Scientist: The target is a bacterial MoaD/ThiS family protein, with this sequence: MNVKIKLFQDYKQYHDTPEYELELPAGTTAGEIVRQLGIKGPELAYLILILKGKRVYEEYVLQDGDELVFAAPIGGG

The starting antibody Fv is: VH: EVQLVQSGAEVKKPGSSVKVSCKASGYISTIDTIHWVRQAPGQGLEWIGYIDLDNGYPKYAQKFQGRVTLTSDKSTSTAYMELSSLRSEDTAVYYCARFSFGIFGMDVWGQGTTVTVSS VL: DIQMTQSPSSLSASVGDRVTITCRASEHNYGYVSWYQQKPGKVPKLLIYNTKNLAEGVPSRFSGSGSGTDFTLTISSLQPEDVATYYCQHSYYGLHTFGQGTRLEIK

Colleague: All structures and effects here are computed, by comparing predicted interfaces, and none is measured.

Scientist: Numbering sequentially along the heavy (H:) and light (L:) chains, what happens with H:Phe101 to Glu and H:Phe104 to Pro?

Colleague: Predicted affinity decreases sharply. In CDR-H3, H:Phe101 rests on target Ile48, Arg55 and Pro73, and H:Phe104 on Ala45 and Tyr46. The variant has no reliable pose, but a carboxylate and a proline probably cover this largely nonpolar surface poorly.

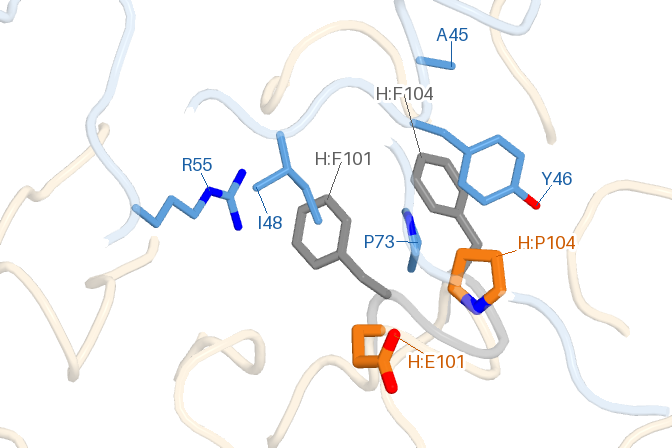
H:Phe101 to Glu and H:Phe104 to Pro, overlaid on the earlier pose near Tyr46 and Ile48, with old side chains gray, new ones orange and target residues blue. Each close-up shows one of several predicted models, with close polar atoms joined by dashes; the discussion ignores those that don't recur across predictions.

Scientist: What about H:Ile31 to Thr with H:Thr33 to Ser?

Colleague: The calculation strongly disfavors them. In CDR-H1, H:Ile31 contacts target Ile48 and Pro73 and makes a backbone hydrogen bond with Arg55, while H:Thr33 only grazes Arg55 and Tyr57. The new contacts are uncertain, though both replacements remove nonpolar bulk, which may loosen the fit.

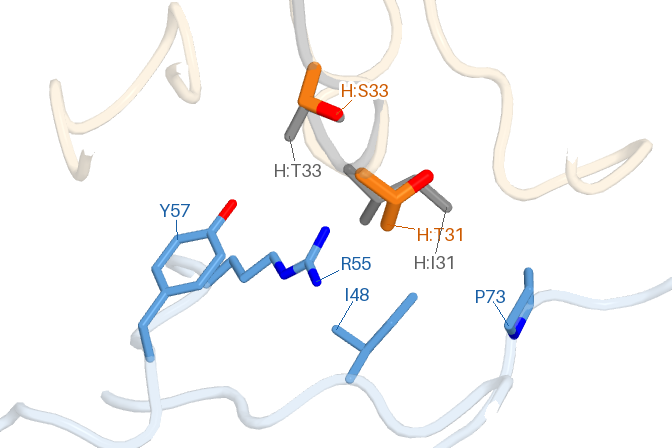
H:Ile31 to Thr and H:Thr33 to Ser, overlaid on the earlier pose near target Ile48, Arg55 and Tyr57.

Scientist: And H:Tyr57 to Met, H:Phe104 to Met and L:Tyr93 to Phe?

Colleague: The modelled interface deteriorates greatly. H:Tyr57 in CDR-H2 lies against the target's own Tyr57, and L:Tyr93 in CDR-L3 touches target Leu44 and hydrogen-bonds to Glu58. Two rings become flexible chains and a third loses its hydroxyl. Without a dependable pose, I can't say which matters.

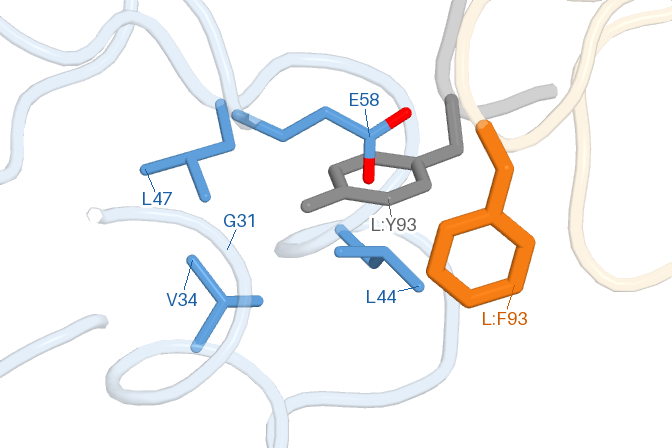
L:Tyr93 to Phe, overlaid on the earlier pose near target Leu44 and Glu58.

Scientist: How do H:Tyr50 to Thr and L:Tyr93 to Thr fare?

Colleague: Predicted affinity is lower. H:Tyr50 is another CDR-H2 ring against target Tyr57. The variant's placement is unclear, but threonine is probably too short to replace either tyrosine's packing.

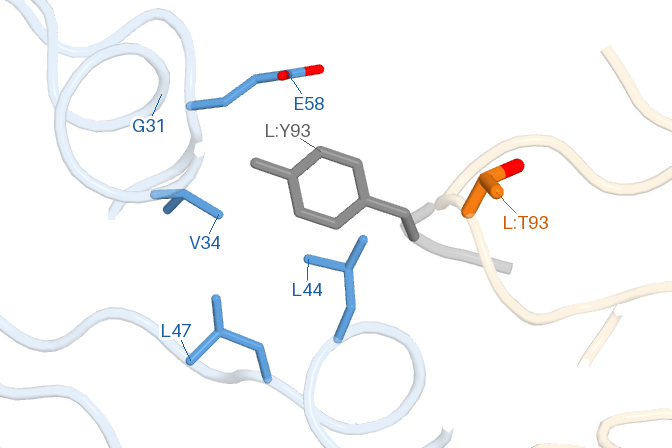
L:Tyr93 to Thr, overlaid on the earlier pose near target Leu44 and Glu58.

Scientist: What of H:Thr33 to Val with L:Tyr93 to Val?

Colleague: They are expected to reduce affinity considerably, and no trustworthy pose emerges. Valine keeps the shape of H:Thr33 without its hydroxyl. At L:93 it is nonpolar, but may lack the reach to span target Leu44 and Glu58.

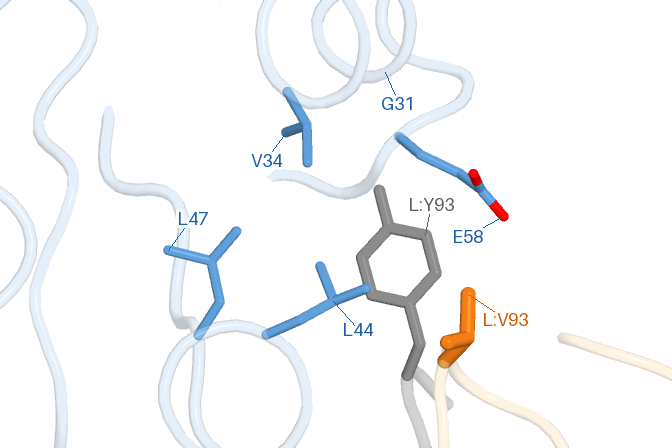
L:Tyr93 to Val, overlaid on the earlier pose near target Leu44 and Glu58.

Scientist: Suppose we take H:Tyr57 to Lys, L:Tyr30 to Asp and L:Tyr92 to Phe.

Colleague: Predicted affinity is much lower. L:Tyr30 in CDR-L1 covers target Gly41 and Pro42, and L:Tyr92 in CDR-L3 covers Leu44 and Ala45. The new arrangement is unresolved. Exchanging two packing rings for charges could be costly, though the hydroxyl lost at L:92 may count too.

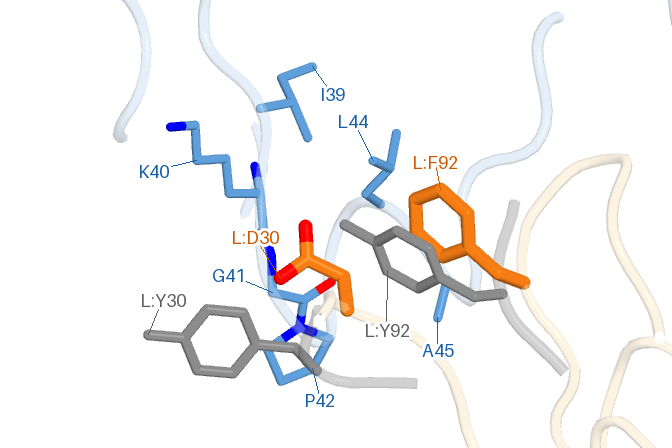
L:Tyr30 to Asp and L:Tyr92 to Phe, overlaid on the earlier pose near target Gly41, Pro42 and Leu44.

Scientist: What do H:Ile31 to Asn and L:Tyr93 to Lys do?

Colleague: The calculation disfavors this design. Lysine could in principle pair with target Glu58, but no convincing pose supports that. Both replacements put polar groups by nonpolar target residues, Ile48 and Leu44 respectively, which may explain the result.

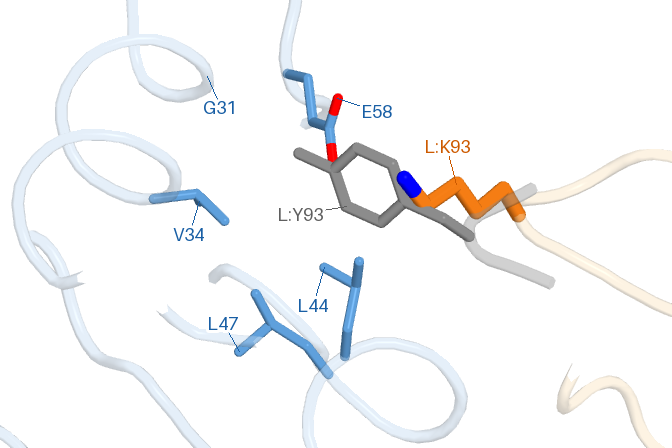
L:Tyr93 to Lys, near target Leu44, Leu47 and Glu58.

Scientist: And H:Ile31 to Glu with H:Tyr57 to Ile?

Colleague: Predicted affinity decreases steeply, with the pose left in doubt. Although target Arg55 is nearby, glutamate probably suits Ile48 and Pro73 poorly. Isoleucine also lacks the flat face that H:Tyr57 offers target Tyr57.

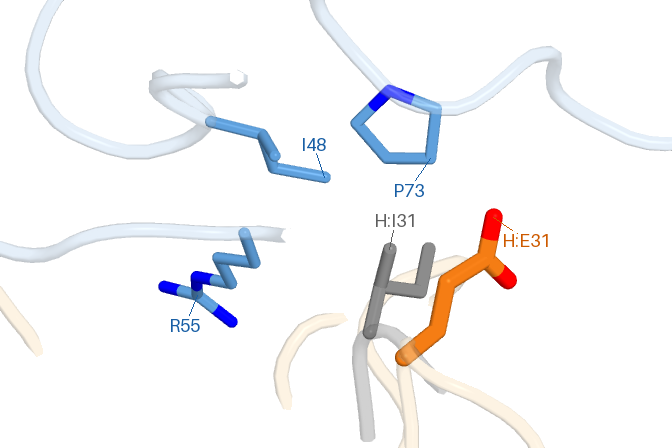
H:Ile31 to Glu, overlaid on the earlier pose near target Ile48, Arg55 and Pro73.

Scientist: How about H:Thr33 to Ile, H:Tyr57 to Gly and L:Tyr30 to Phe?

Colleague: The modelled interface deteriorates badly, and no pose is credible. Phenylalanine retains a ring for target Pro42, but glycine leaves no side chain for target Tyr57, and isoleucine adds bulk at H:33. Their effects can't be separated, so the starting Fv remains the working design.

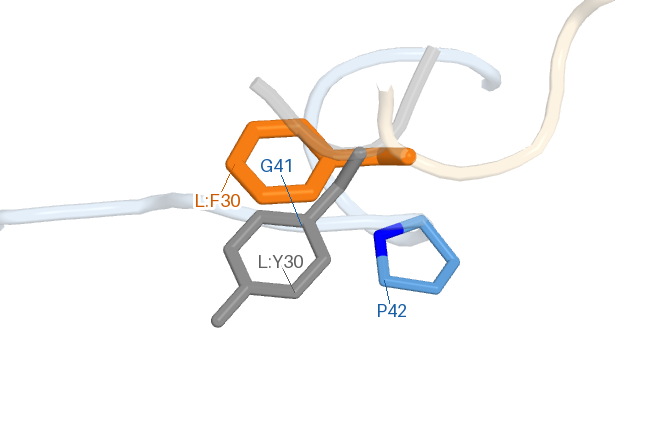
L:Tyr30 to Phe, overlaid on the earlier pose near target Gly41 and Pro42.

Scientist: What happens with H:Tyr50 to Phe and L:Tyr93 to Trp?

Colleague: Predicted affinity increases, and this becomes the working design. H:Phe50 still lies against target Tyr57, so that contact needs no hydroxyl. L:Trp93 gives up the hydrogen bond to target Glu58 but still touches it and Leu44. It also reaches Val34 and Leu47, and hydrogen-bonds to the Leu47 backbone. The larger ring plausibly fills this nonpolar patch better, though neither replacement is assessed alone.

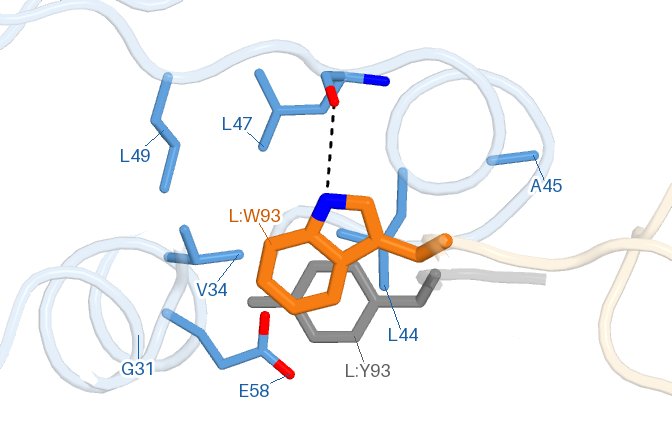
L:Tyr93 to Trp, among target Val34, Leu44, Leu47 and Glu58.

Scientist: From there, what about H:Ile31 to Val, L:Tyr32 to Phe and L:Lys52 to Asn?

Colleague: Predicted affinity is lower. H:Val31 keeps target Ile48 and the backbone hydrogen bond with Arg55, but loses Pro73. In CDR-L1, L:Phe32 covers Ala45 and Tyr46 as the tyrosine does. Neither residue at L:52, in CDR-L2, touches the target consistently. These small differences don't establish a cause.

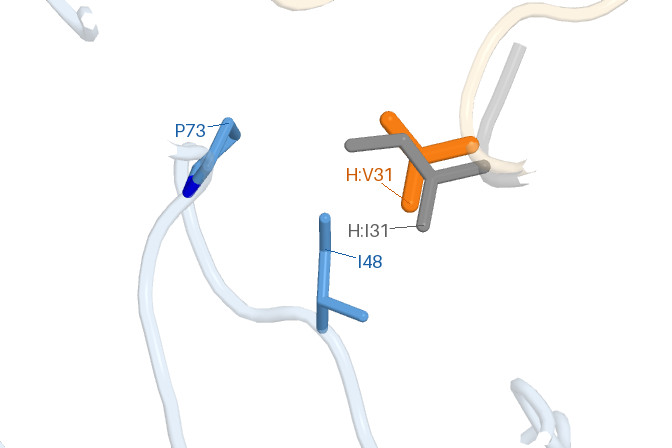
H:Ile31 to Val, beside target Ile48 and Pro73.

Scientist: And H:Phe104 to Leu with L:Tyr32 to Phe?

Colleague: Predicted affinity is about unchanged, so the working design stays. There, H:Phe104 touches target Tyr46 and Pro73, whereas leucine keeps only Tyr46. L:Phe32 again preserves the contacts with Ala45 and Tyr46. Nonpolar packing seems sufficient at both positions in this combination.

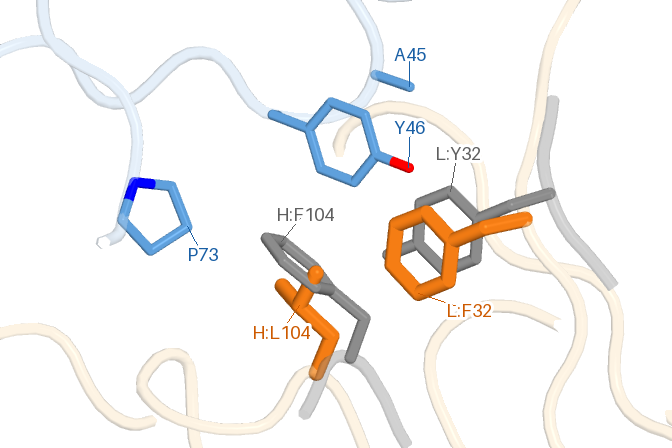
H:Phe104 to Leu and L:Tyr32 to Phe, near target Ala45, Tyr46 and Pro73.

Scientist: What about H:Thr30 to Ile, H:Ile31 to Val and L:Tyr32 to Phe?

Colleague: The modelled interface improves, and all three enter the working design. H:30, in CDR-H1, has no lasting target contact before or after. H:Val31 again keeps Ile48 and Arg55 without Pro73, while L:Phe32 adds Pro42.

Neighbors shift too. H:Lys59 gains a salt bridge with target Glu59, H:Phe101 trades Arg55 for Tyr46, H:Phe104 trades Pro73 for Ala45, and L:Asn50 stops packing against Tyr46. The same H:31 and L:32 replacements are disfavored alongside L:Asn52, so the difference seems to lie with H:Ile30 or with keeping L:Lys52, presumably acting indirectly.

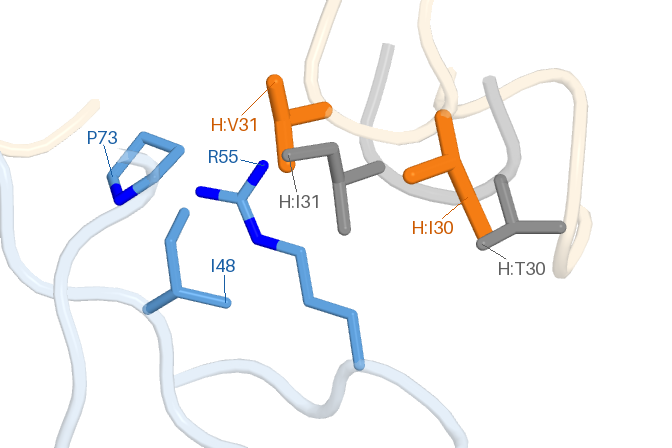
H:Ile31 to Val and H:Thr30 to Ile, with target Ile48, Arg55 and Pro73.

Scientist: How do H:Ser100 to Lys and L:Asn29 to Thr fare?

Colleague: They are expected to enhance affinity, and both join the working design. Neither position, in CDR-H3 and CDR-L1 respectively, holds a stable target contact with either residue. Elsewhere, L:Trp93 gains target Leu49 and L:Asn50 loses its hydrogen bond to Tyr46. The loops may settle differently, but the contacts don't really explain the gain.

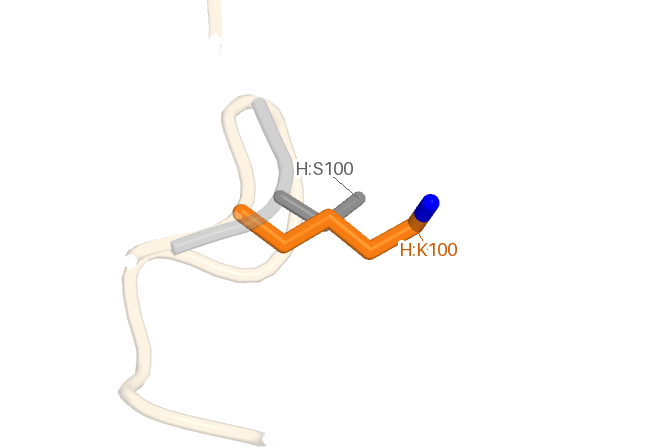
H:Ser100 to Lys, with no target residue near enough to draw.

Scientist: What of H:Tyr57 to Lys with H:Gly102 to Lys?

Colleague: The calculation heavily disfavors the pair. H:Tyr57 now hydrogen-bonds to target Glu59 besides contacting Tyr57, and H:Gly102 in CDR-H3 just brushes Tyr46. No firm pose results. One lysine removes a packing ring, and the other may crowd the loop.

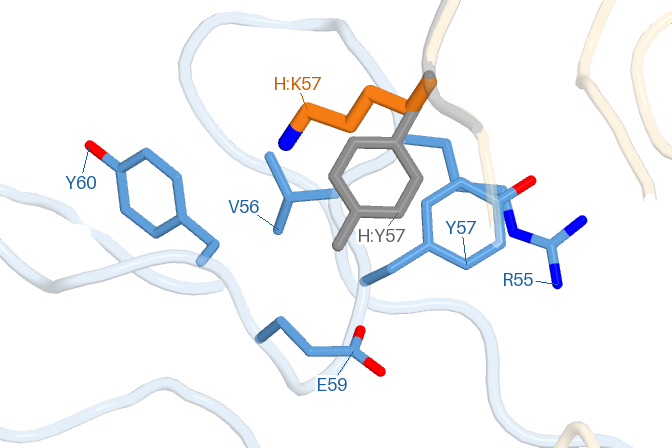
H:Tyr57 to Lys, overlaid on the earlier pose near target Tyr57 and Glu59.

Scientist: And H:Phe50 to Leu with H:Phe104 to Arg?

Colleague: Predicted affinity decreases greatly, and the new contacts are uncertain. Leucine may fit target Tyr57 less well than a ring, while arginine brings charge to Ala45 and Tyr46, where the nonpolar leucine appears tolerated.

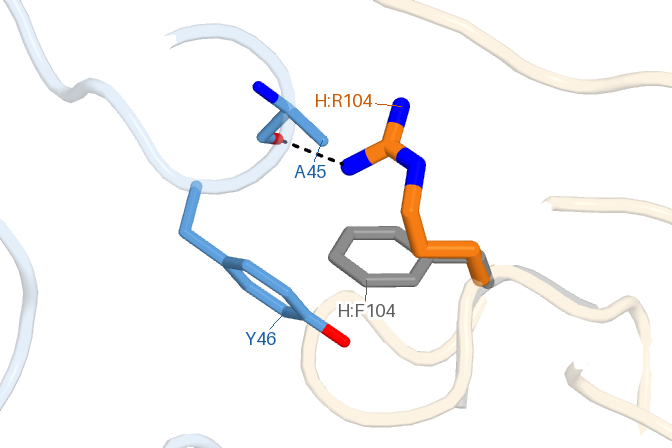
H:Phe104 to Arg, beside target Ala45 and Tyr46.

Scientist: What happens with H:Tyr57 to His, H:Phe101 to Glu and L:Trp93 to Asn?

Colleague: Predicted affinity is far lower, with no reliable pose. H:Phe101 covers target Tyr46, Ile48 and Pro73, and L:Trp93 covers Leu44, Leu47, Leu49 and Glu58. Smaller polar side chains probably sacrifice much of that packing, and histidine may not reproduce the contacts of H:Tyr57.

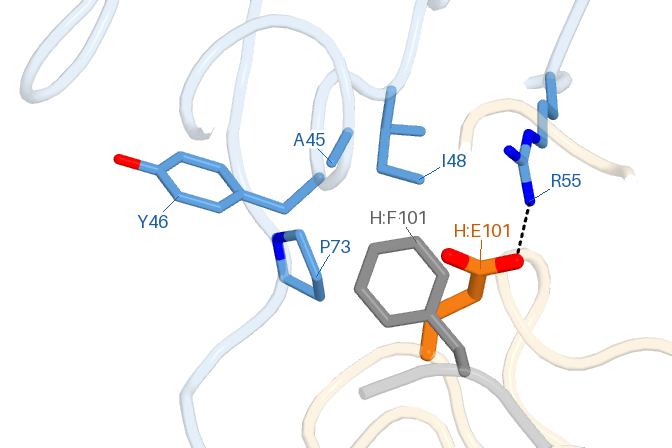
H:Phe101 to Glu, near target Tyr46, Ile48 and Pro73.

Scientist: Which design is best overall?

Colleague: The working design, carrying H:Ile30, H:Val31, H:Phe50, H:Lys100, L:Thr29, L:Phe32 and L:Trp93. Its predicted affinity is much higher than the starting Fv's, with moderate confidence in the modelled interface. Its sequence is: VH: EVQLVQSGAEVKKPGSSVKVSCKASGYISIVDTIHWVRQAPGQGLEWIGFIDLDNGYPKYAQKFQGRVTLTSDKSTSTAYMELSSLRSEDTAVYYCARFKFGIFGMDVWGQGTTVTVSS VL: DIQMTQSPSSLSASVGDRVTITCRASEHTYGFVSWYQQKPGKVPKLLIYNTKNLAEGVPSRFSGSGSGTDFTLTISSLQPEDVATYYCQHSYWGLHTFGQGTRLEIK

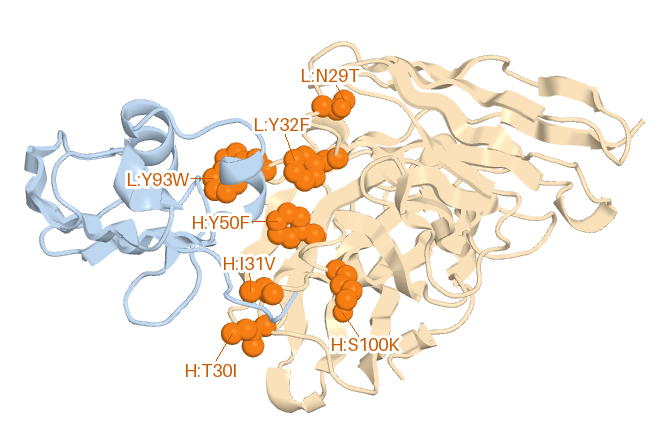
The final complex, with the target pale blue, the binder pale orange and side chains that differ from the start as orange spheres.

Scientist: So what does this target want from a binder?

Colleague: The predictions favor broad nonpolar coverage of the target from Gly41 to Leu49, plus Pro73. That means tryptophan at L:93 for the leucines, and rings at L:30, L:32 and L:92 around Pro42 and Ala45. It also means phenylalanine at H:101, phenylalanine or perhaps leucine at H:104, and valine or isoleucine at H:31 against Ile48.

Around target Tyr57, they favor rings at H:50 and H:57, supported by polar contacts. In the final model, H:Asp52 hydrogen-bonds to target Tyr57, H:Asn55 to the Arg55 backbone and H:Tyr57 to Glu59, while H:Lys59 pairs with Glu58 and Glu59.

Designs that put charged or small polar residues at the packing positions are disfavored, as is every design replacing H:Tyr57 or H:Thr33. Since replacements always come in groups, these patterns are firmer than any verdict on a single residue.